# Nanobody design against an XRE family transcriptional regulator

The target is an XRE family transcriptional regulator from Paracoccaceae.

Target sequence: MDGDLDDFDRRLGERLKALRTKRGLSLADVAAEIGVSYQQMQKYEAGQNSLSVKRMLRIADLLVVDPHVILKSVFRESCEDGLYRLQPFQRTGERHRILKAYFSLPEDIRLAVWHLVEEVHGQMNRKP

Starting nanobody, numbered sequentially along the chain: QVQLQESGGGLEQAGDSLRLSCAASGLTIRDYSMGWFRQAPGKEREFVAYINRKGNLTYYTNSVKGRFTISRDNAKNTVYLQMNSLKPEDTAVYYCARKPPGGFLSYLSSYDYWGQGTQVTVSS

The two are predicted to dock like this:
């Protein structure tokens, strides 16, 4: 959890730098418009200072980017790397596909698949 | 004493072009972002265009994209709005405004100085 928070500031800073440079803006350009020093903006992009929500919203407005998209891309990278369990989005999509495929099987094959799943699940529950 | 003065408004026909100017006196705009807003009769003042202090970043409301171009000449302390392919829906009083650092591009409250406006009327 604490490591994820440290990575958050770094990933957010990297994302903001990418958006700024794609638009051809210097650090000074953005700093001047949002009302912070050049050094403070540099630290934000390096992930060395935490960026307030208000300042992130001002930067997103300046770059004409939905702040939800910025945060979603930062969290998506973290979730993809750190959450190998079924996530709500992945679970819904994967769950739907699994159920559709399973119930499309002939009954005898479906029972064989069910027994395999129960066998493996039982073994995994006995592991600490 | 300190003012933004719009000029160049007038009566045009649909499809015509018009260039608005906004000259600053008693204040500098060189270090400031600038915006154009418009207010049609009976409607709220709305964002039209924004330009940052260097002129290398511009934004437009969707209804004017591809038709209007904001530009600036910092040596002349002036901002321009080139309005091409005018439509009757563009009829409004046009205001230029100066934006200090901070705030949001399309929020009226983010701008500290306003011109008195220039009327643009587009007949069909």
């Amino acid at each position: 959890m604490d490591g994820d928070l440290d990575d958050f500031d770094r990933r957010l800073g990297e994302r903001l730098k990418a958006l700024r440079t794609k638009r051809g803006l210097s650090l000074a350009d953005v700093a001047a418009e949002i009302g912070v020093s050049y050094q403070q903006m540099q630290k934000y992009e390096a992930g060395q200072n935490s960026l307030s929500v208000k300042r992130m919203l001002r930067i997103a407005d300046l770059l004409v980017v939905d702040p939800h998209v910025i945060l979603k891309s930062v969290f998506r990278e973290s979730c993809e790397d750190g959450l190998y369990r079924l996530q709500p989005f992945q679970r819904t999509g994967e769950r739907h596909r699994i159920l559709k495929a399973y119930f499309s099987l002939p009954e005898d094959i479906r029972l064989a698949v069910w027994h395999l799943v129960e066998e493996v699940h039982g073994q995994m529950n006995r592991k600490p | 004493q300190v003012q933004l003065q719009e000029s160049g408004g007038g009566l045009e026909q649909a499809g015509d072009s018009l260039r608005l100017s906004c000259a600053a006196s008693g204040l500098t705009i060189r270090d400031y972002s600038m915006g154009w807003f418009r207010q049609a009769p009976g409607k709220e003042r709305e964002f039209v265009a924004y330009i940052n202090r260097k002129g290398n970043l511009t934004y437009y409301t969707n209804s004017v994209k591809g038709r209007f171009t904001i530009s600036r000449d910092n040596a002349k302390n002036t901002v321009y709005l080139q309005m091409n392919s005018l439509k009757p829906e563009d009829t409004a009083v046009y205001y230029c405004a100066r934006k200090p650092p901070g705030g949001f591009l399309s929020y009226l409250s983010s701008y500290d100085y306003w011109g008195q406006g220039t009327q643009v009327t587009v007949s069909s």

Every structure and binding outcome described here was computed, not measured.

## Trial 1: K99→N, F104→R, L105→Y

In the binder's CDR3, K99 formed a salt bridge with target E33, F104 lay against target L57, R58 and D61, and L105 touched target D61 and L62, hydrogen-bonding to D61 through its backbone. Next to the parent sequence, here the starting nanobody, the variant was predicted to bind worse. No reliable pose emerged. Losing the salt bridge or placing arginine near target R58 could each have hurt.

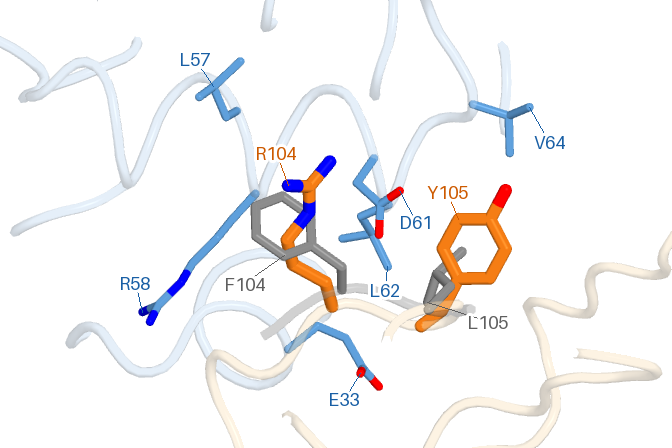
F104→R and L105→Y near target R58, D61 and L62, with old side chains gray, new ones orange and target residues blue. Dashes in these pictures mark polar contacts in a single prediction; only those that persist from model to model count as bonds in the text.

## Trial 2: N56→D, G102→R, L105→W

N56 in CDR2 hydrogen-bonded to target D29, G102 in CDR3 made a backbone-to-backbone hydrogen bond with target E33, and L105 sat against target D61 and L62. In a word, the predicted outcome was worse. The complex could not be modelled confidently. Aspartate may have repelled target D29, and the larger side chains may have crowded CDR3.

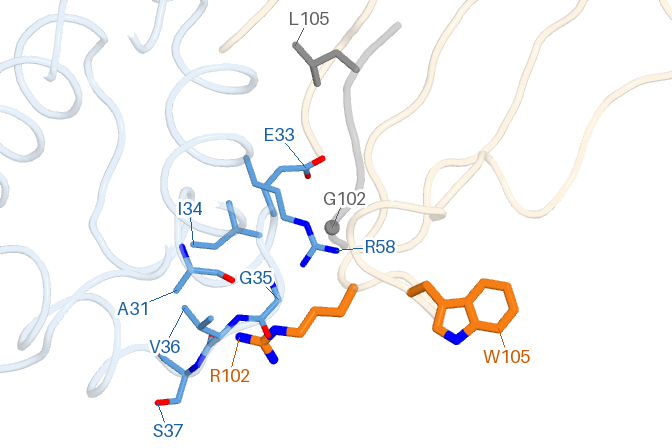
G102→R and L105→W overlaid on the parent pose, with target E33, G35 and R58.

## Trial 3: G55→R, K99→R, L105→F

G55 in CDR2 had no stable target contact, K99 paired with target E33, and L105 touched target D61 and L62. This binder underperformed the parent sequence in predicted binding. Its placement was uncertain. Arginine preserved the charge at 99, so added bulk or lost glycine flexibility seemed likelier explanations.

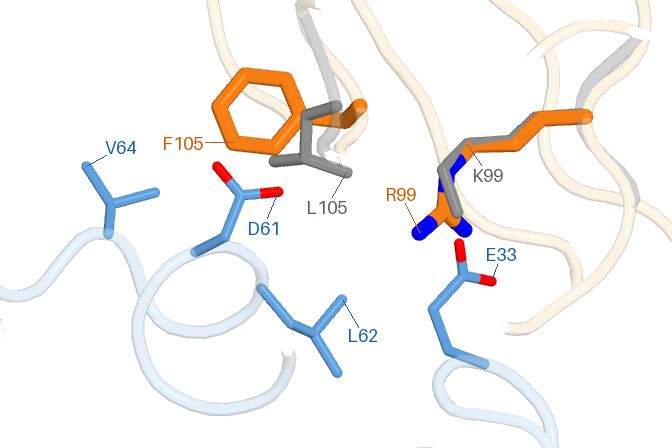
K99→R and L105→F overlaid on the parent pose, with target E33, D61 and L62.

## Trial 4: L105→P

L105 combined side-chain packing with its backbone hydrogen bond to target D61. Compared with the parent sequence, the proline variant was predicted to bind worse. It found no dependable pose. Proline lacks an amide hydrogen and restricts the backbone, so it probably disrupted that bond or the loop's shape.

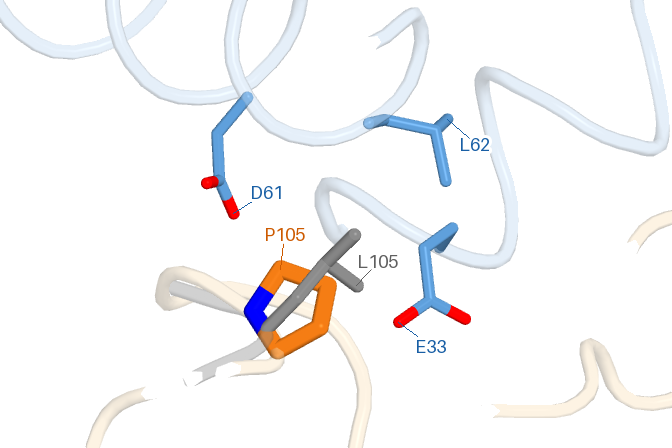
L105→P overlaid on the parent pose, with target E33, D61 and L62.

## Trial 5: K54→R, F104→M, L105→I

K54 in CDR2 rested against target D29 and formed a salt bridge with it. F104 covered target L57, R58 and D61, while L105 touched target D61 and L62. The computed verdict was better, and this variant became the parent sequence.

R54 kept the salt bridge, M104 contacted target D61, and I105 retained the backbone bond to D61 while touching target L62. These conservative mutations preserved the polar links, but the contacts did not explain the gain.

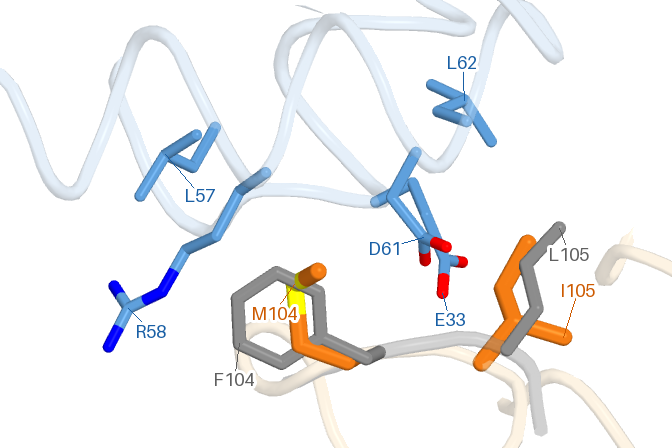
F104→M and L105→I beside target L57, R58, D61 and L62.

## Trial 6: R54→K, N56→R, M104→F

R54 and N56 both engaged target D29, and M104 leaned on target D61. This binder fell far short of the parent sequence in predicted binding. No convincing complex formed in the model. Since K54 and F104 had been accommodated in the starting nanobody, suspicion fell on R56, perhaps too long to replace asparagine's short hydrogen bond.

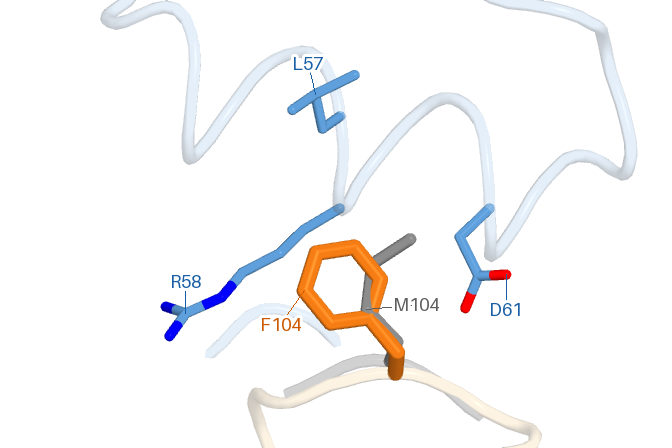
M104→F beside target L57, R58 and D61.

## Trial 7: N56→G, L57→Q, M104→L

N56 hydrogen-bonded to target D29, binder L57 in CDR2 nestled against target L25 and L62, and M104 touched target D61. Next to the parent sequence, the variant was predicted to bind far worse. Its pose was unresolved. Glycine removed a hydrogen-bonding side chain and glutamine put a polar group against leucines, either of which could account for the loss.

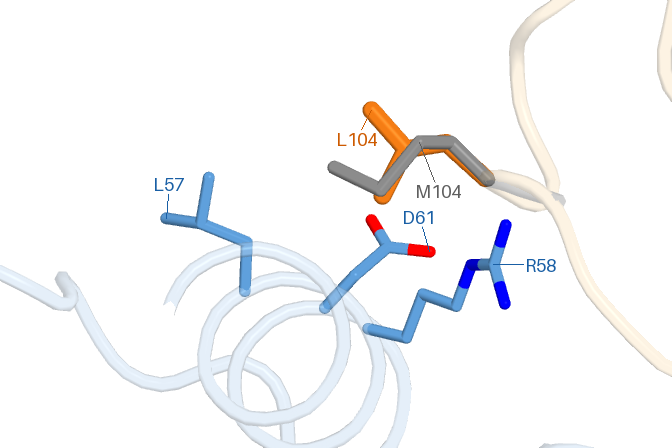
M104→L overlaid on the parent pose, with target L57, R58 and D61.

## Trial 8: L57→W

Binder L57 occupied the hydrophobic patch at target L25 and L62. The prediction, in a word, was better, and W57 was carried forward.

Tryptophan kept target L25, reached target R23 and L63, and hydrogen-bonded to the backbone of target L62. Binder Y50 also gained contact with L62. The indole probably suited this patch because it offered both a broad nonpolar face and an NH donor.

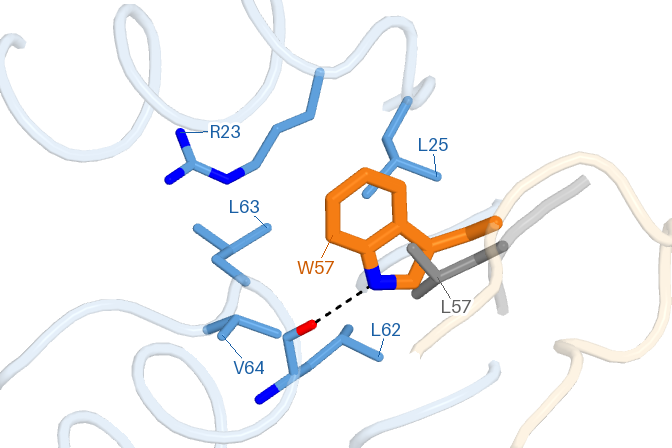
L57→W among target R23, L25, L62, L63 and V64.

## Trial 9: N56→I, W57→F, Y59→F

Within CDR2, N56 bonded to target D29, W57 spanned target R23, L25 and L63 while bonding to the target L62 backbone, and Y59 touched target V64. This binder greatly underperformed the parent sequence in the predictions. It had no trustworthy pose. Neither isoleucine nor phenylalanine could supply the side-chain hydrogen bonds at 56 and 57, a plausible cause.

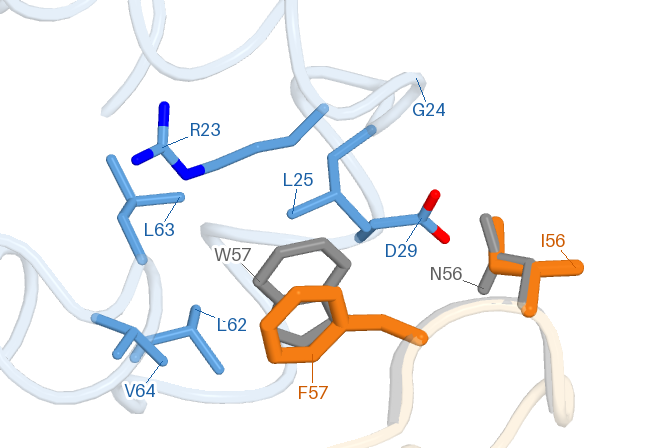
N56→I and W57→F overlaid on the parent pose, with target R23, L25, D29 and L62.

## Trial 10: Y50→Q, G102→L, M104→L

Y50 in CDR2 hydrogen-bonded to target E33 and touched target L62. G102 held the E33 backbone, and M104 now lay against target R58 and D61. Relative to the parent sequence, predicted binding was far worse. The binder's position was uncertain. Losing the aromatic ring at 50 or crowding the close backbone approach at 102 may have been responsible.

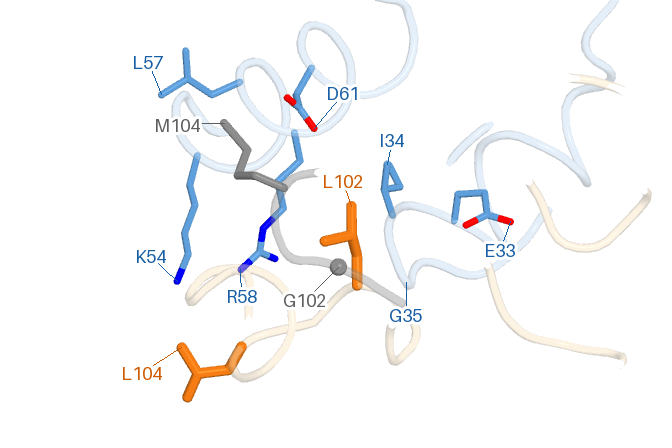
G102→L and M104→L overlaid on the parent pose, with target E33, R58 and D61.

## Trial 11: Y50→W, G102→R, I105→L

Y50 bridged target E33 and L62, G102 bonded to the E33 backbone, and I105 contacted target D61 and L62. Summed up in a word, the computed result was worse.

W50 lay against target E33 and L62 without tyrosine's hydrogen bond, and L105 kept its packing and backbone bond at target D61 but lost L62. R102 only grazed target E33 and R58, and glycine's backbone bond was gone. Binder P101 gained contact with target G35, while M104 lost target R58. These shifts suggested that arginine had displaced CDR3.

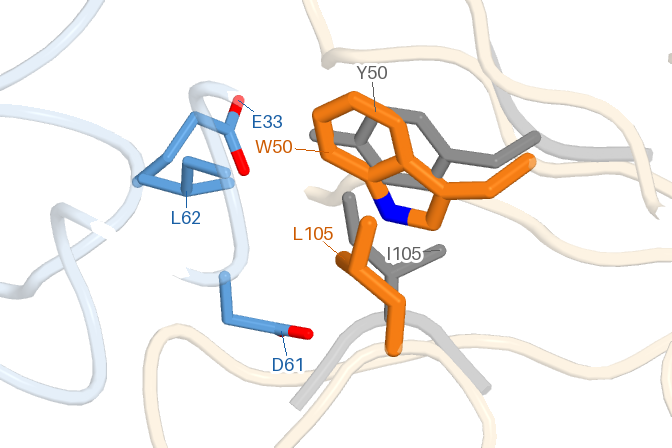
Y50→W and I105→L beside target E33, D61 and L62.

## Trial 12: R54→K, P101→S, G102→S

R54 paired with target D29, P101 in CDR3 brushed target A32, E33 and G35, and G102 bonded to the E33 backbone. This binder trailed the parent sequence by a wide margin in predicted binding. No reliable pose was found. The proline and glycine may have set a turn that serines could not reproduce.

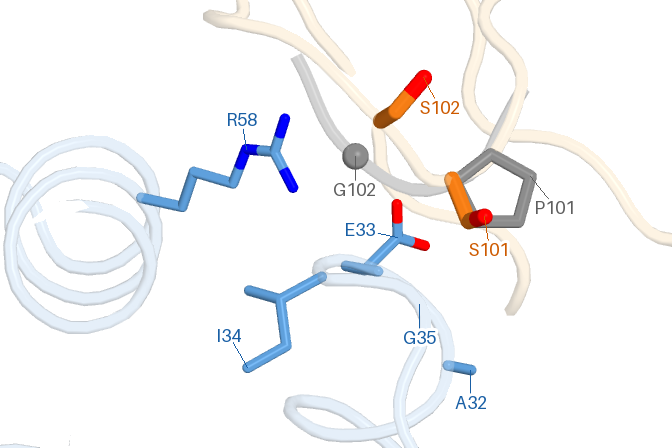
P101→S and G102→S overlaid on the parent pose, with target A32, E33 and G35.

## Trial 13: R53→H, Y59→E, G102→P

R53 in CDR2 rested on target A32, hydrogen-bonded to its backbone, and held target E33 through a salt bridge and a backbone hydrogen bond. Y59 touched target V64, and G102 bonded to the E33 backbone. Next to the parent sequence, the variant was predicted to bind far worse. The modelled complex was unreliable. Shorter, mostly neutral histidine and rigid proline could both have loosened the hold on E33, while glutamate put a charge beside nonpolar V64.

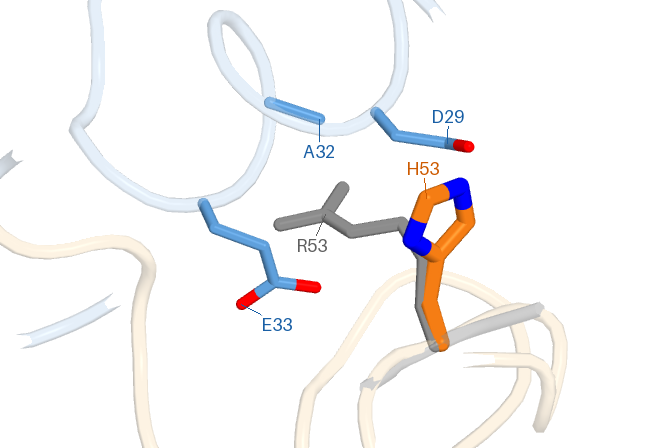
R53→H overlaid on the parent pose, with target D29, A32 and E33.

## Trial 14: N52→R

N52 in CDR2 was tucked against target E33. The computed verdict was far worse. There was no well-defined pose. Although arginine complements glutamate in charge, it probably could not fit among the binder residues already surrounding E33.

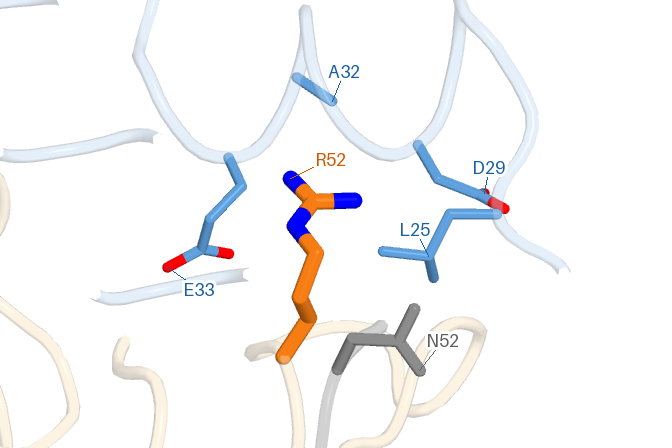
N52→R beside target L25, D29, A32 and E33.

## Trial 15: Y50→W, Y59→P, I105→L

Y50 hydrogen-bonded to target E33 and touched target L62, Y59 lay against target V64, and I105 contacted target D61 and L62. This binder far outperformed the parent sequence in predicted binding, and all three mutations were kept.

W50 covered target E33 and L62, P59 stayed against target V64, and L105 retained its packing and backbone bond at target D61. Trial 11 had shared W50 and L105 but carried R102 and Y59. The contrast therefore pointed to keeping G102, introducing P59, or both. Proline may have stiffened the backbone, though the contacts alone did not explain so large a gain.

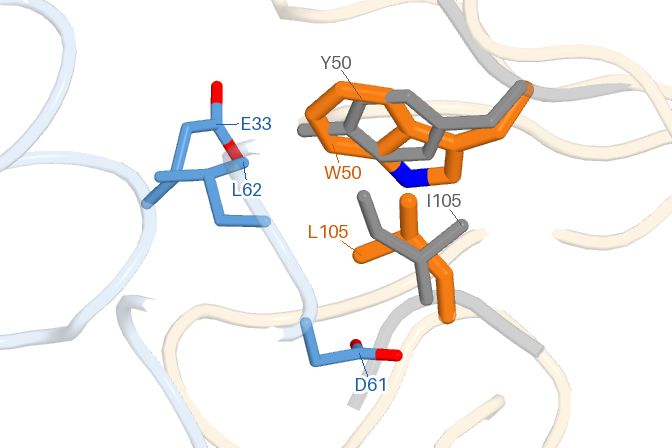
Y50→W and I105→L beside target E33, D61 and L62, with the previous binder overlaid on the new pose.

## The final design

The best design came from trial 15 and differed from the start by Y50→W, K54→R, L57→W, Y59→P and F104→M. Its interface was modelled confidently, and its predicted binding was far better than the starting nanobody's.

Final sequence: QVQLQESGGGLEQAGDSLRLSCAASGLTIRDYSMGWFRQAPGKEREFVAWINRRGNWTPYTNSVKGRFTISRDNAKNTVYLQMNSLKPEDTAVYYCARKPPGGMLSYLSSYDYWGQGTQVTVSS

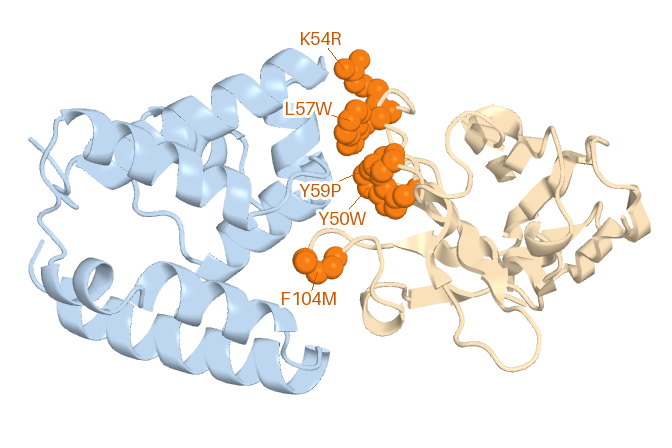
The final complex, with the target pale blue, the binder pale orange and mutated side chains as orange spheres.

## What this target wants from a binder

The predictions favored a close fit around target D29 and E33. Binder R54 and N56 supplied a positive charge and a short hydrogen-bonding side chain for D29. Binder S33, N52 and R53 surrounded E33, with small polar side chains at 33 and 52 and arginine at 53. Glycine at 102 allowed backbone pairing, and every variant replacing it fared worse, though always with other mutations present.

On the target's neighboring, largely hydrophobic surface, the predictions favored tryptophan at binder 57, the only gain traced to a single mutation. Binder W50 against target E33 and L62, P59 against target V64, and flexible M104 against target R58 and D61 were supported only in combination. Position 105 accommodated leucine or isoleucine, both preserving the backbone bond to target D61.

The clearest things to avoid, by these predictions, were arginine at binder 52 and proline at 105. Aromatics at 105, leucine at 104 and replacements of N56 also appeared only in poorer variants, though none was tested alone. Extra positive charge near the target's acidic residues was no substitute for a side chain that fit.